Student: The surface this antibody Fv covers on ribosome hibernation promoting factor is mostly helical and rich in charged side chains.

The target sequence is: MQVNITGHHVEITQALRNYVENKCERLERHFDQLTNIHVVLSVEKTRQKAEATLHVSKANVFASSEDEDMYTAIDDLVDKLDRQIKKHREKLTDHHRSEGIMKKQQQG

The starting Fv is: VH: QVQLVQSGAEVKKPGASVKVSCKASGYTVTDYYMNWVRQAPGQGLEWMGDINFKRGSDLYDKKFQGRVTMTRDTSISTAYMELSRLRSDDTAVYYCAREEGLPGKIYGMDVWGQGTTVTVSS VL: DIQMTQSPSFLSASVGDRVTITCRASQGDSDFLAWYQQKPEKAPKRLIYAASTLSSGVPSRFSGSGSGTEFTLTISSLQPEDFATYYCQQMQQLGITFGQGTKLEIK

Predicted structure:
């Protein structure tokens, strides 16, 4: 998966980049059809904000999170993305199951 | 044959650090994560974190964030776990365990090292 | 974080018995769960991954089922070598946790 990181009023240090990439790598471990994610990290006054747009098959999944700690905001962001991707796959799986076409396993 | 061989037992005083090594053989290490899991006497398994051999990217459980450092040296197929500011409740057996790194393949830890006993006492 | 609770924590059984160990997750929606067997003074051994897939070399008397929040490990007919401690491990979200363990002892 391609990971792109943009900072707004935040320097994207190597430590911060590594943390984002590690979390995205964990997300990719759950879903083998992820292609691209764009993460935007920003600071507004004292609030740390993490936003992302994730490309999954034919859809874009968006999430955002705020916390006073940027690492916590990133953790929450990725958890939200993980839940949204799972719901997306479940909708596709439920459609196929109601048609009786196939069973789908969560992992390959 | 796939094998993980860990460094020997350690006895440490409170406040010290310990560094445990885990040498891998028999497989392509860059295709795998190395996990570190500990077990205090009479207790269950506790995940500490992992490192990706290919990227060198690490991820730690919150409980150990700030005290643990996981590294690897791909040229000698060896992973390391260092735990600092040791306390008596860090007395445990420390295991390395590999996990497949392929996307979508969430299979858990298929090969484990023999364990390294770390005793922290005054 | 996902909390994992195994039940029972302790089980006494006889050779030939059928036993079931349950693992409950506080939340979850997948089958990203593994089962491990650990004998005294030994490293854990993976028995099952993806909730129900048997690891290579594991006897067919072991089976797993479940997804989401409830998972089971079943041993259809206990053998002498099956007396050990069993752990579940979830990988359903970021953060890995083990259940507290189930010690299976001979009756």
């Amino acid at each position: 998966m391609q990971v792109n990181i943009t900072g707004h009023h935040v320097e994207i240090t190597q430590a911060l980049r590594n943390y984002v990439e590690n979390k995205c790598e964990r997300l990719e471990r759950h879903f083998d059809q992820l292609t691209n994610i764009h993460v935007v990290l920003s600071v507004e006054k004292t609030r740390q904000k993490a936003e992302a747009t994730l490309h999954v098959s034919k859809a874009n999944v968006f999430a955002s999170s705020e916390d006073e700690d940027m690492y916590t905001a990133i953790d929450d962001l990725v958890d939200k993305l993980d839940r949204q991707i799972k719901k997306h796959r479940e909708k596709l799986t439920d459609h196929h199951r109601s048609e009786g076409i196939m069973k789908k396993q969560q992992q390959g | 044959q796939v094998q993980l061989v860990q460094s020997g037992a350690e006895v440490k005083k409170p406040g010290a650090s310990v560094k445990v090594s885990c040498k891998a053989s028999g497989y392509t290490v860059t295709d795998y994560y190395m996990n570190w899991v500990r077990q205090a006497p009479g207790q269950g398994l506790e995940w500490m974190g992992d490192i990706n051999f290919k990227r060198g990217s690490d991820l730690y459980d919150k409980k150990f964030q700030g005290r643990v450092t996981m590294t690897r040296d791909t040229s000698i197929s060896t992973a390391y776990m260092e735990l600092s500011r040791l306390r008596s409740d860090d007395t445990a057996v420390y295991y390395c365990a590999r996990e497949e790194g392929l996307p979508g393949k969430i299979y858990g830890m298929d090969v484990w090292g023999q364990g390294t006993t770390v005793t922290v006492s005054s | 974080d996902i909390q994992m609770t195994q039940s029972p924590s302790f089980l006494s059984a006889s050779v030939g018995d059928r036993v079931t160990i349950t693992c409950r997750a506080s939340q979850g929606d997948s089958d990203f769960l593994a089962w491990y067997q650990q004998k005294p003074e030994k490293a854990p051994k993976r028995l099952i991954y993806a909730a129900s897939t048997l690891s290579s070399g594991v006897p067919s008397r072991f089976s797993g089922s479940g997804s989401g929040t409830e998972f089971t490990l079943t041993i259809s007919s206990l053998q002498p070598e099956d007396f050990a401690t069993y752990y579940c491990q979830q990988m359903q979200q970021l953060g890995i946790t083990f259940g507290q363990g189930t010690k299976l002892e001979i009756k």

How do they meet?

Tutor: Every structure and binding outcome here is computed, not measured. Antibody residues carry H: or L: for the heavy or light chain, target residues have no prefix, and numbering is sequential along each chain.

H:Asp50 forms salt bridges with Arg26 and Arg29, and H:Glu99 also pairs with Arg29. Glu25 takes hydrogen bonds from H:Tyr33, H:Asn52 and H:Ser57, plus a salt bridge from H:Arg55. The light chain reaches Arg26, His30, Val78 and Lys86. Each mutant is compared with the parent, meaning the best design so far.

Student: What does H:p.Gly104Tyr do in CDR-H3?

Tutor: It is predicted to be harmful. The glycine backbone hydrogen-bonds to the backbone of Arg29, whereas the mutant cannot be placed reliably on the target. Such a close approach of main chains may leave little room for a ring.

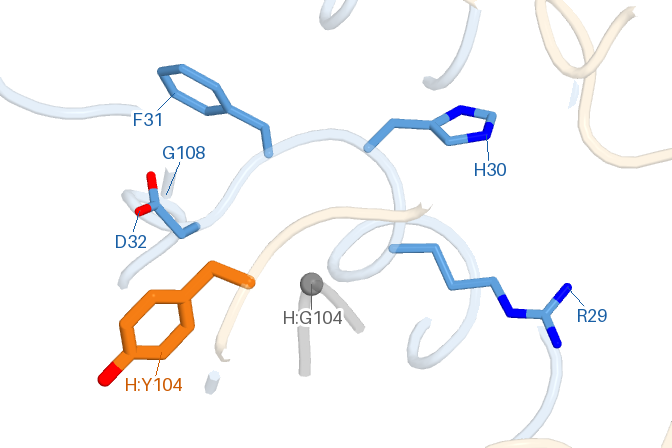
H:p.Gly104Tyr near Arg29, His30, Phe31 and Asp32, with the old residue gray, the new one orange and the target's residues blue. These views use one predicted model apiece and draw its polar contacts as dashes; the text counts only contacts that most of the models share.

Student: And H:p.Gly104Arg?

Tutor: The modelled interaction gets weaker, so glycine stays. No trustworthy arrangement emerges to show whether the bond to Arg29 survives. Arginine is flexible and could in principle pair with Asp32, so its sharing tyrosine's fate suggests a problem of space or backbone shape.

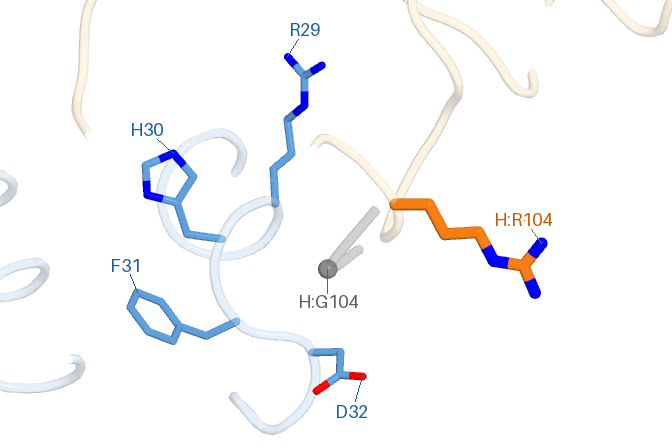
H:p.Gly104Arg laid onto the parent's pose, beside Arg29, His30, Phe31 and Asp32.

Student: How about H:p.Tyr33His in CDR-H1?

Tutor: That is computed to be unfavorable. Tyrosine hydrogen-bonds to Glu25 while lying against Arg29; with histidine, the binding geometry is uncertain. The shorter side chain probably cannot do both jobs.

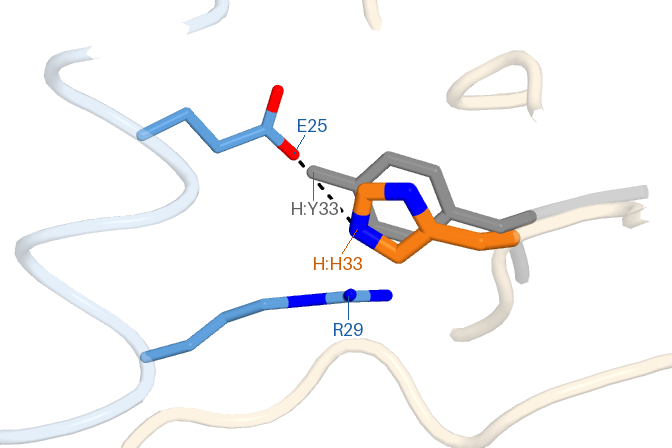
H:p.Tyr33His with the target's Glu25 and Arg29.

Student: What happens with L:p.Gln93Val in CDR-L3?

Tutor: The modelled interaction gets much stronger, and this mutant becomes the parent. Glutamine only grazes His30, Asp82 and Lys86, while valine nestles against Arg26, Leu27, His30 and Asp82. H:Ser57 also gains a backbone hydrogen bond with Arg26. A compact, nonpolar side chain seems to suit this spot between helices, where leucine and the carbon stems of charged residues offer a greasy surface.

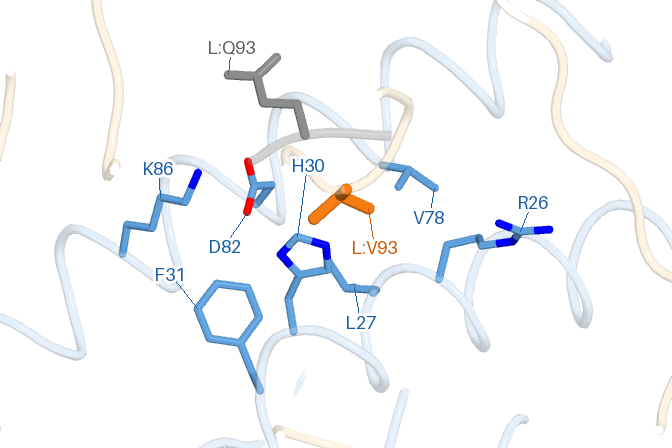
L:p.Gln93Val among Arg26, Leu27, His30, Val78, Asp82 and Lys86.

Student: What about H:p.Leu59Trp in CDR-H2?

Tutor: It is predicted to be harmful. Leucine rests on Arg26, and tryptophan reaches Lys23 as well, while L:Phe32 picks up Arg89. However, the bond between H:Ser57 and Arg26 disappears, as does the contact of L:Leu94 with Val78. The larger ring may shift its neighbors, so leucine is kept.

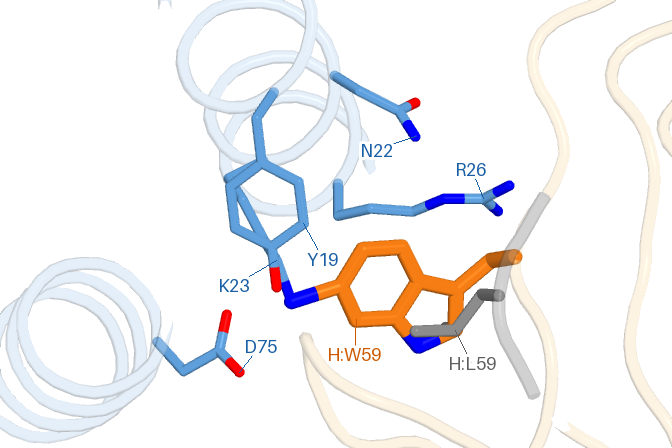
H:p.Leu59Trp near Tyr19, Asn22, Lys23, Arg26 and Asp75.

Student: Suppose H:p.Ser57Ala and H:p.Gly104Ala come together?

Tutor: The pair is computed to be strongly unfavorable. In the parent, the CDR-H2 serine touches Asn22 and bonds to Glu25 and Arg26, and the glycine bonds to Arg29. The mutant has no dependable placement. Removing the hydroxyl or crowding the backbone could each matter, but their effects cannot be separated.

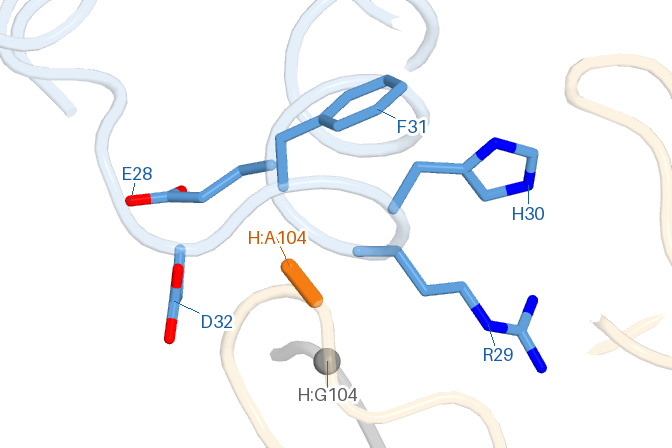
H:p.Gly104Ala beside the target stretch from Glu28 to Asp32.

Student: How does H:p.Ile106Tyr fare in CDR-H3?

Tutor: It is predicted to be harmless, but offers no gain and is not kept. Isoleucine leans on Arg29 and His30, whereas tyrosine finds no lasting partner. L:Val93 loses His30, and L:Asp29 gains a backbone hydrogen bond with Lys86. Either these changes offset each other or the isoleucine contributes little.

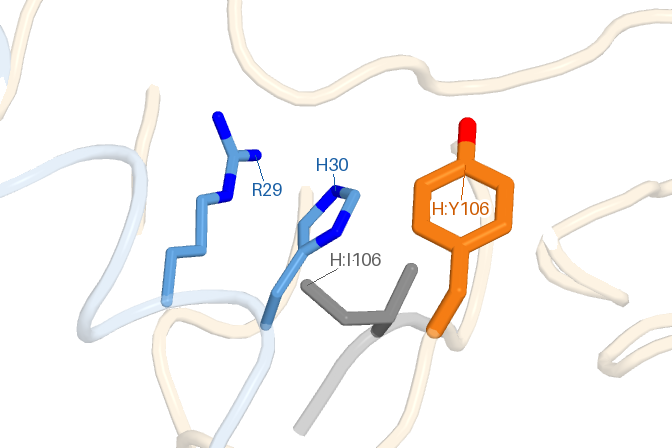
H:p.Ile106Tyr with the target's Arg29 and His30.

Student: And L:p.Gln92Gly in CDR-L3?

Tutor: The modelled interaction stays about the same, and the parent stands. Glutamine's backbone hydrogen bond, here with His30, fades to a glancing contact, while the bond between L:Asp29 and Lys86 appears again. The glutamine side chain looks dispensable.

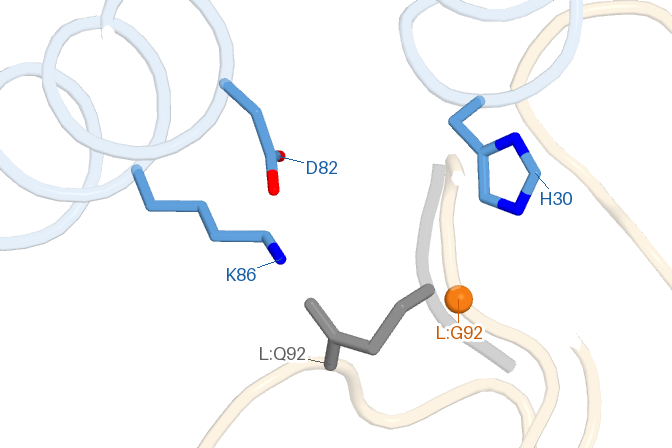
L:p.Gln92Gly near His30, Asp82 and Lys86.

Student: What does H:p.Asp50Glu do in CDR-H2?

Tutor: The modelled interaction gets weaker, so aspartate stays. Both acids bridge to Arg26 and Arg29, but the surroundings rearrange. Arg26 gains backbone hydrogen bonds with L:Gln92 and L:Val93 while losing H:Tyr33 and H:Ser57. H:Glu99 settles against Arg29, and L:Val93 leaves His30. Glutamate's extra methylene plausibly displaces Arg26, which would make length matter alongside charge.

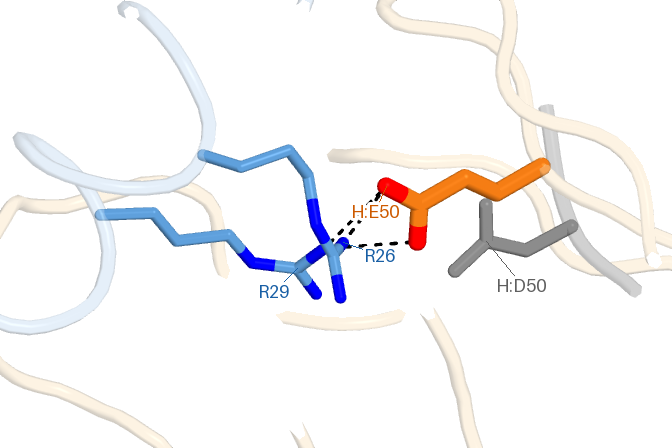
H:p.Asp50Glu with the target's Arg26 and Arg29.

Student: What about H:p.Tyr33Asp?

Tutor: It is predicted to be very harmful. The parent's tyrosine lies against both Arg26 and Arg29 and bonds to Glu25; with aspartate, no convincing complex emerges. An acid might seem suited to arginines, but it removes the ring and probably repels Glu25.

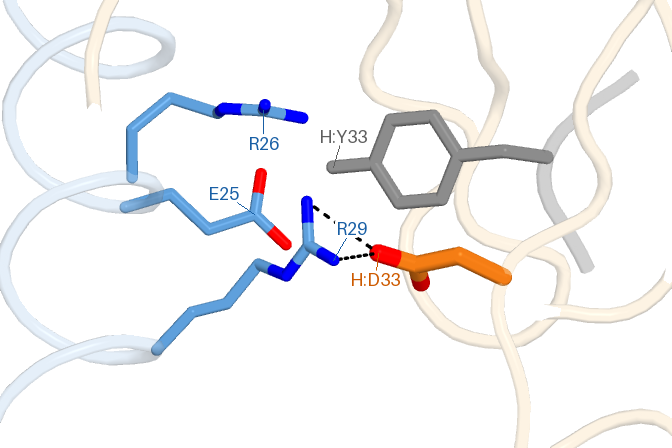
H:p.Tyr33Asp near Glu25, Arg26 and Arg29.

Student: And H:p.Asp58Thr in CDR-H2?

Tutor: This mutation is predicted to be helpful and joins the parent. Aspartate only brushes Arg26, threonine only brushes Asn22 and Arg26, and H:Ser57 loses its backbone bond with Arg26. These contacts do not explain the gain.

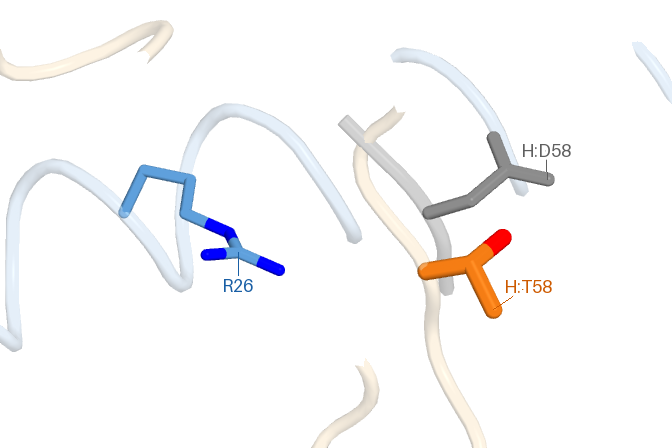
H:p.Asp58Thr beside the target's Arg26.

Student: What comes of L:p.Ser30Met in CDR-L1?

Tutor: It is computed to be neutral and is not carried forward. Serine hardly reaches Lys86, and methionine holds no consistent contact, as might be expected at the rim of an interface.

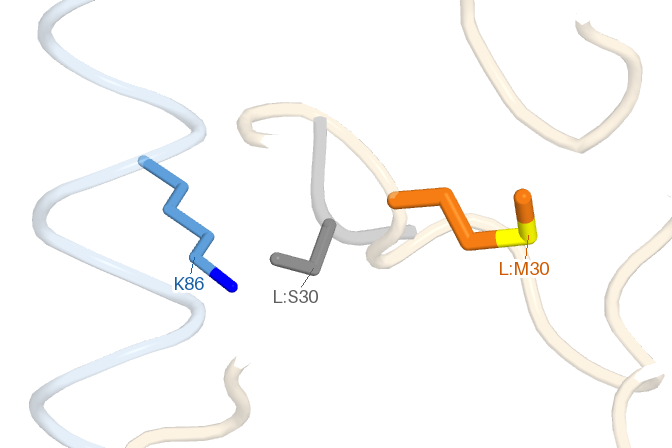
L:p.Ser30Met beside the target's Lys86.

Student: How about H:p.Gly101Asn with L:p.Met91His?

Tutor: Together they are computed to be favorable, and both enter the parent. In CDR-L3, methionine's faint contacts with Arg29 and His30 give way to hydrogen bonds from histidine. In CDR-H3, asparagine skims Arg29, where glycine has no stable contact. H:Ser57 also meets Asn22, and H:Gly104 adds a main-chain bond to Glu28. Histidine's polar ring is a plausible contributor, but neither mutation appears alone, so the credit belongs to the pair.

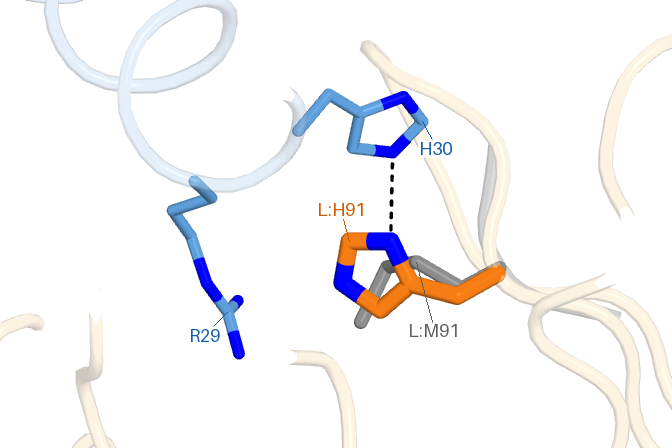
L:p.Met91His with the target's Arg29 and His30.

Student: What happens when H:p.Tyr33Arg accompanies H:p.Gly104Val?

Tutor: The modelled interaction gets much weaker, and neither is kept. Arginine still touches Arg29, but lacks tyrosine's bond to Glu25 and brings positive charge close to Arg26 and Arg29. Valine rests on Asp32 without glycine's main-chain bonds to Glu28 and Arg29. Although L:Leu94 gains Asp79, H:Ser57 loses its bond to Glu25, H:Pro103 leaves Asp32, and L:Asp29 loses its bond to Lys86. Repulsion and crowding may both contribute.

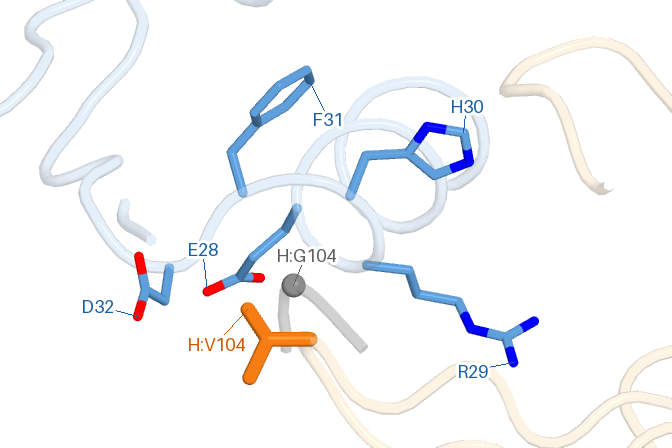
H:p.Gly104Val beside the target stretch from Glu28 to Asp32.

Student: And L:p.Asp29Trp in CDR-L1?

Tutor: It is predicted to be harmless, with no advantage, so the parent remains. Tryptophan keeps the backbone hydrogen bond with Lys86 and adds packing against Arg83, while H:Gly104 loses its bond to Glu28. A bond made through backbone may explain why such different side chains are tolerated.

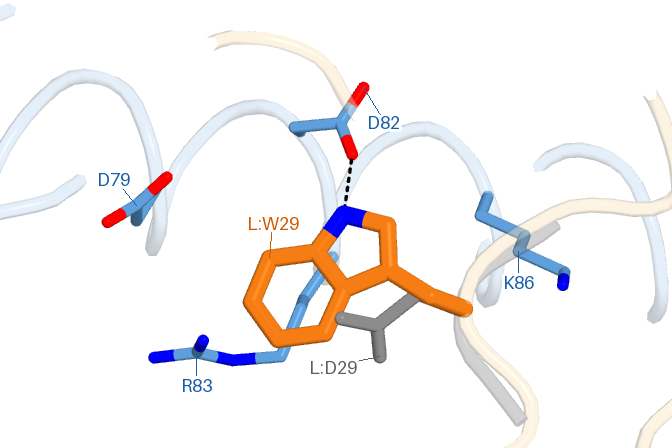
L:p.Asp29Trp near Asp79, Asp82, Arg83 and Lys86.

Student: Which design comes out best overall?

Tutor: The one carrying L:p.Gln93Val, H:p.Asp58Thr, H:p.Gly101Asn and L:p.Met91His. Its modelled interaction is much stronger than the starting Fv's, and its interface is predicted with confidence.

Its sequence is: VH: QVQLVQSGAEVKKPGASVKVSCKASGYTVTDYYMNWVRQAPGQGLEWMGDINFKRGSTLYDKKFQGRVTMTRDTSISTAYMELSRLRSDDTAVYYCAREENLPGKIYGMDVWGQGTTVTVSS VL: DIQMTQSPSFLSASVGDRVTITCRASQGDSDFLAWYQQKPEKAPKRLIYAASTLSSGVPSRFSGSGSGTEFTLTISSLQPEDFATYYCQQHQVLGITFGQGTKLEIK

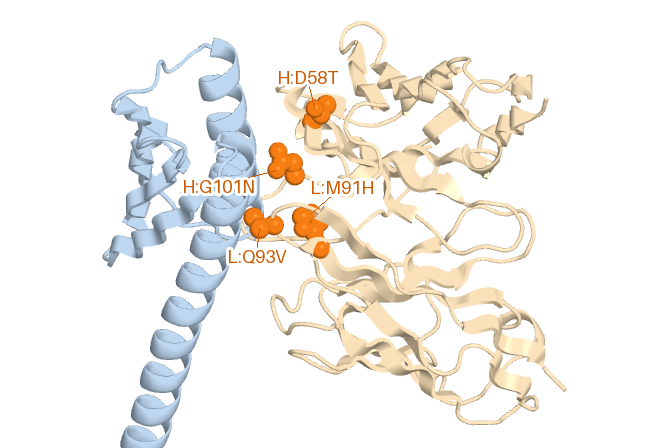
The whole final complex, with the target pale blue, the binder pale orange and the side chains that differ from the start as orange spheres.

Student: So what does this target want from a binder?

Tutor: The predictions favor acids facing Arg26 and Arg29, namely the short H:Asp50 along with H:Glu99. They favor hydrogen-bond donors around Glu25, including H:Tyr33, whose ring also lies against both arginines. H:Gly104 is best left without a side chain, close to the target's backbone. In CDR-L3, they favor compact, nonpolar L:Val93, next to L:Leu94 on the helices. L:His91 with H:Asn101 is preferred as a pair, and H:Thr58 for unclear reasons.

L:Asp29, L:Ser30, L:Gln92 and H:Ile106 tolerate the replacements tried. The predictions argue against adding bulk at H:Gly104 or H:Leu59, lengthening H:Asp50, or trading H:Tyr33 for a smaller or charged residue.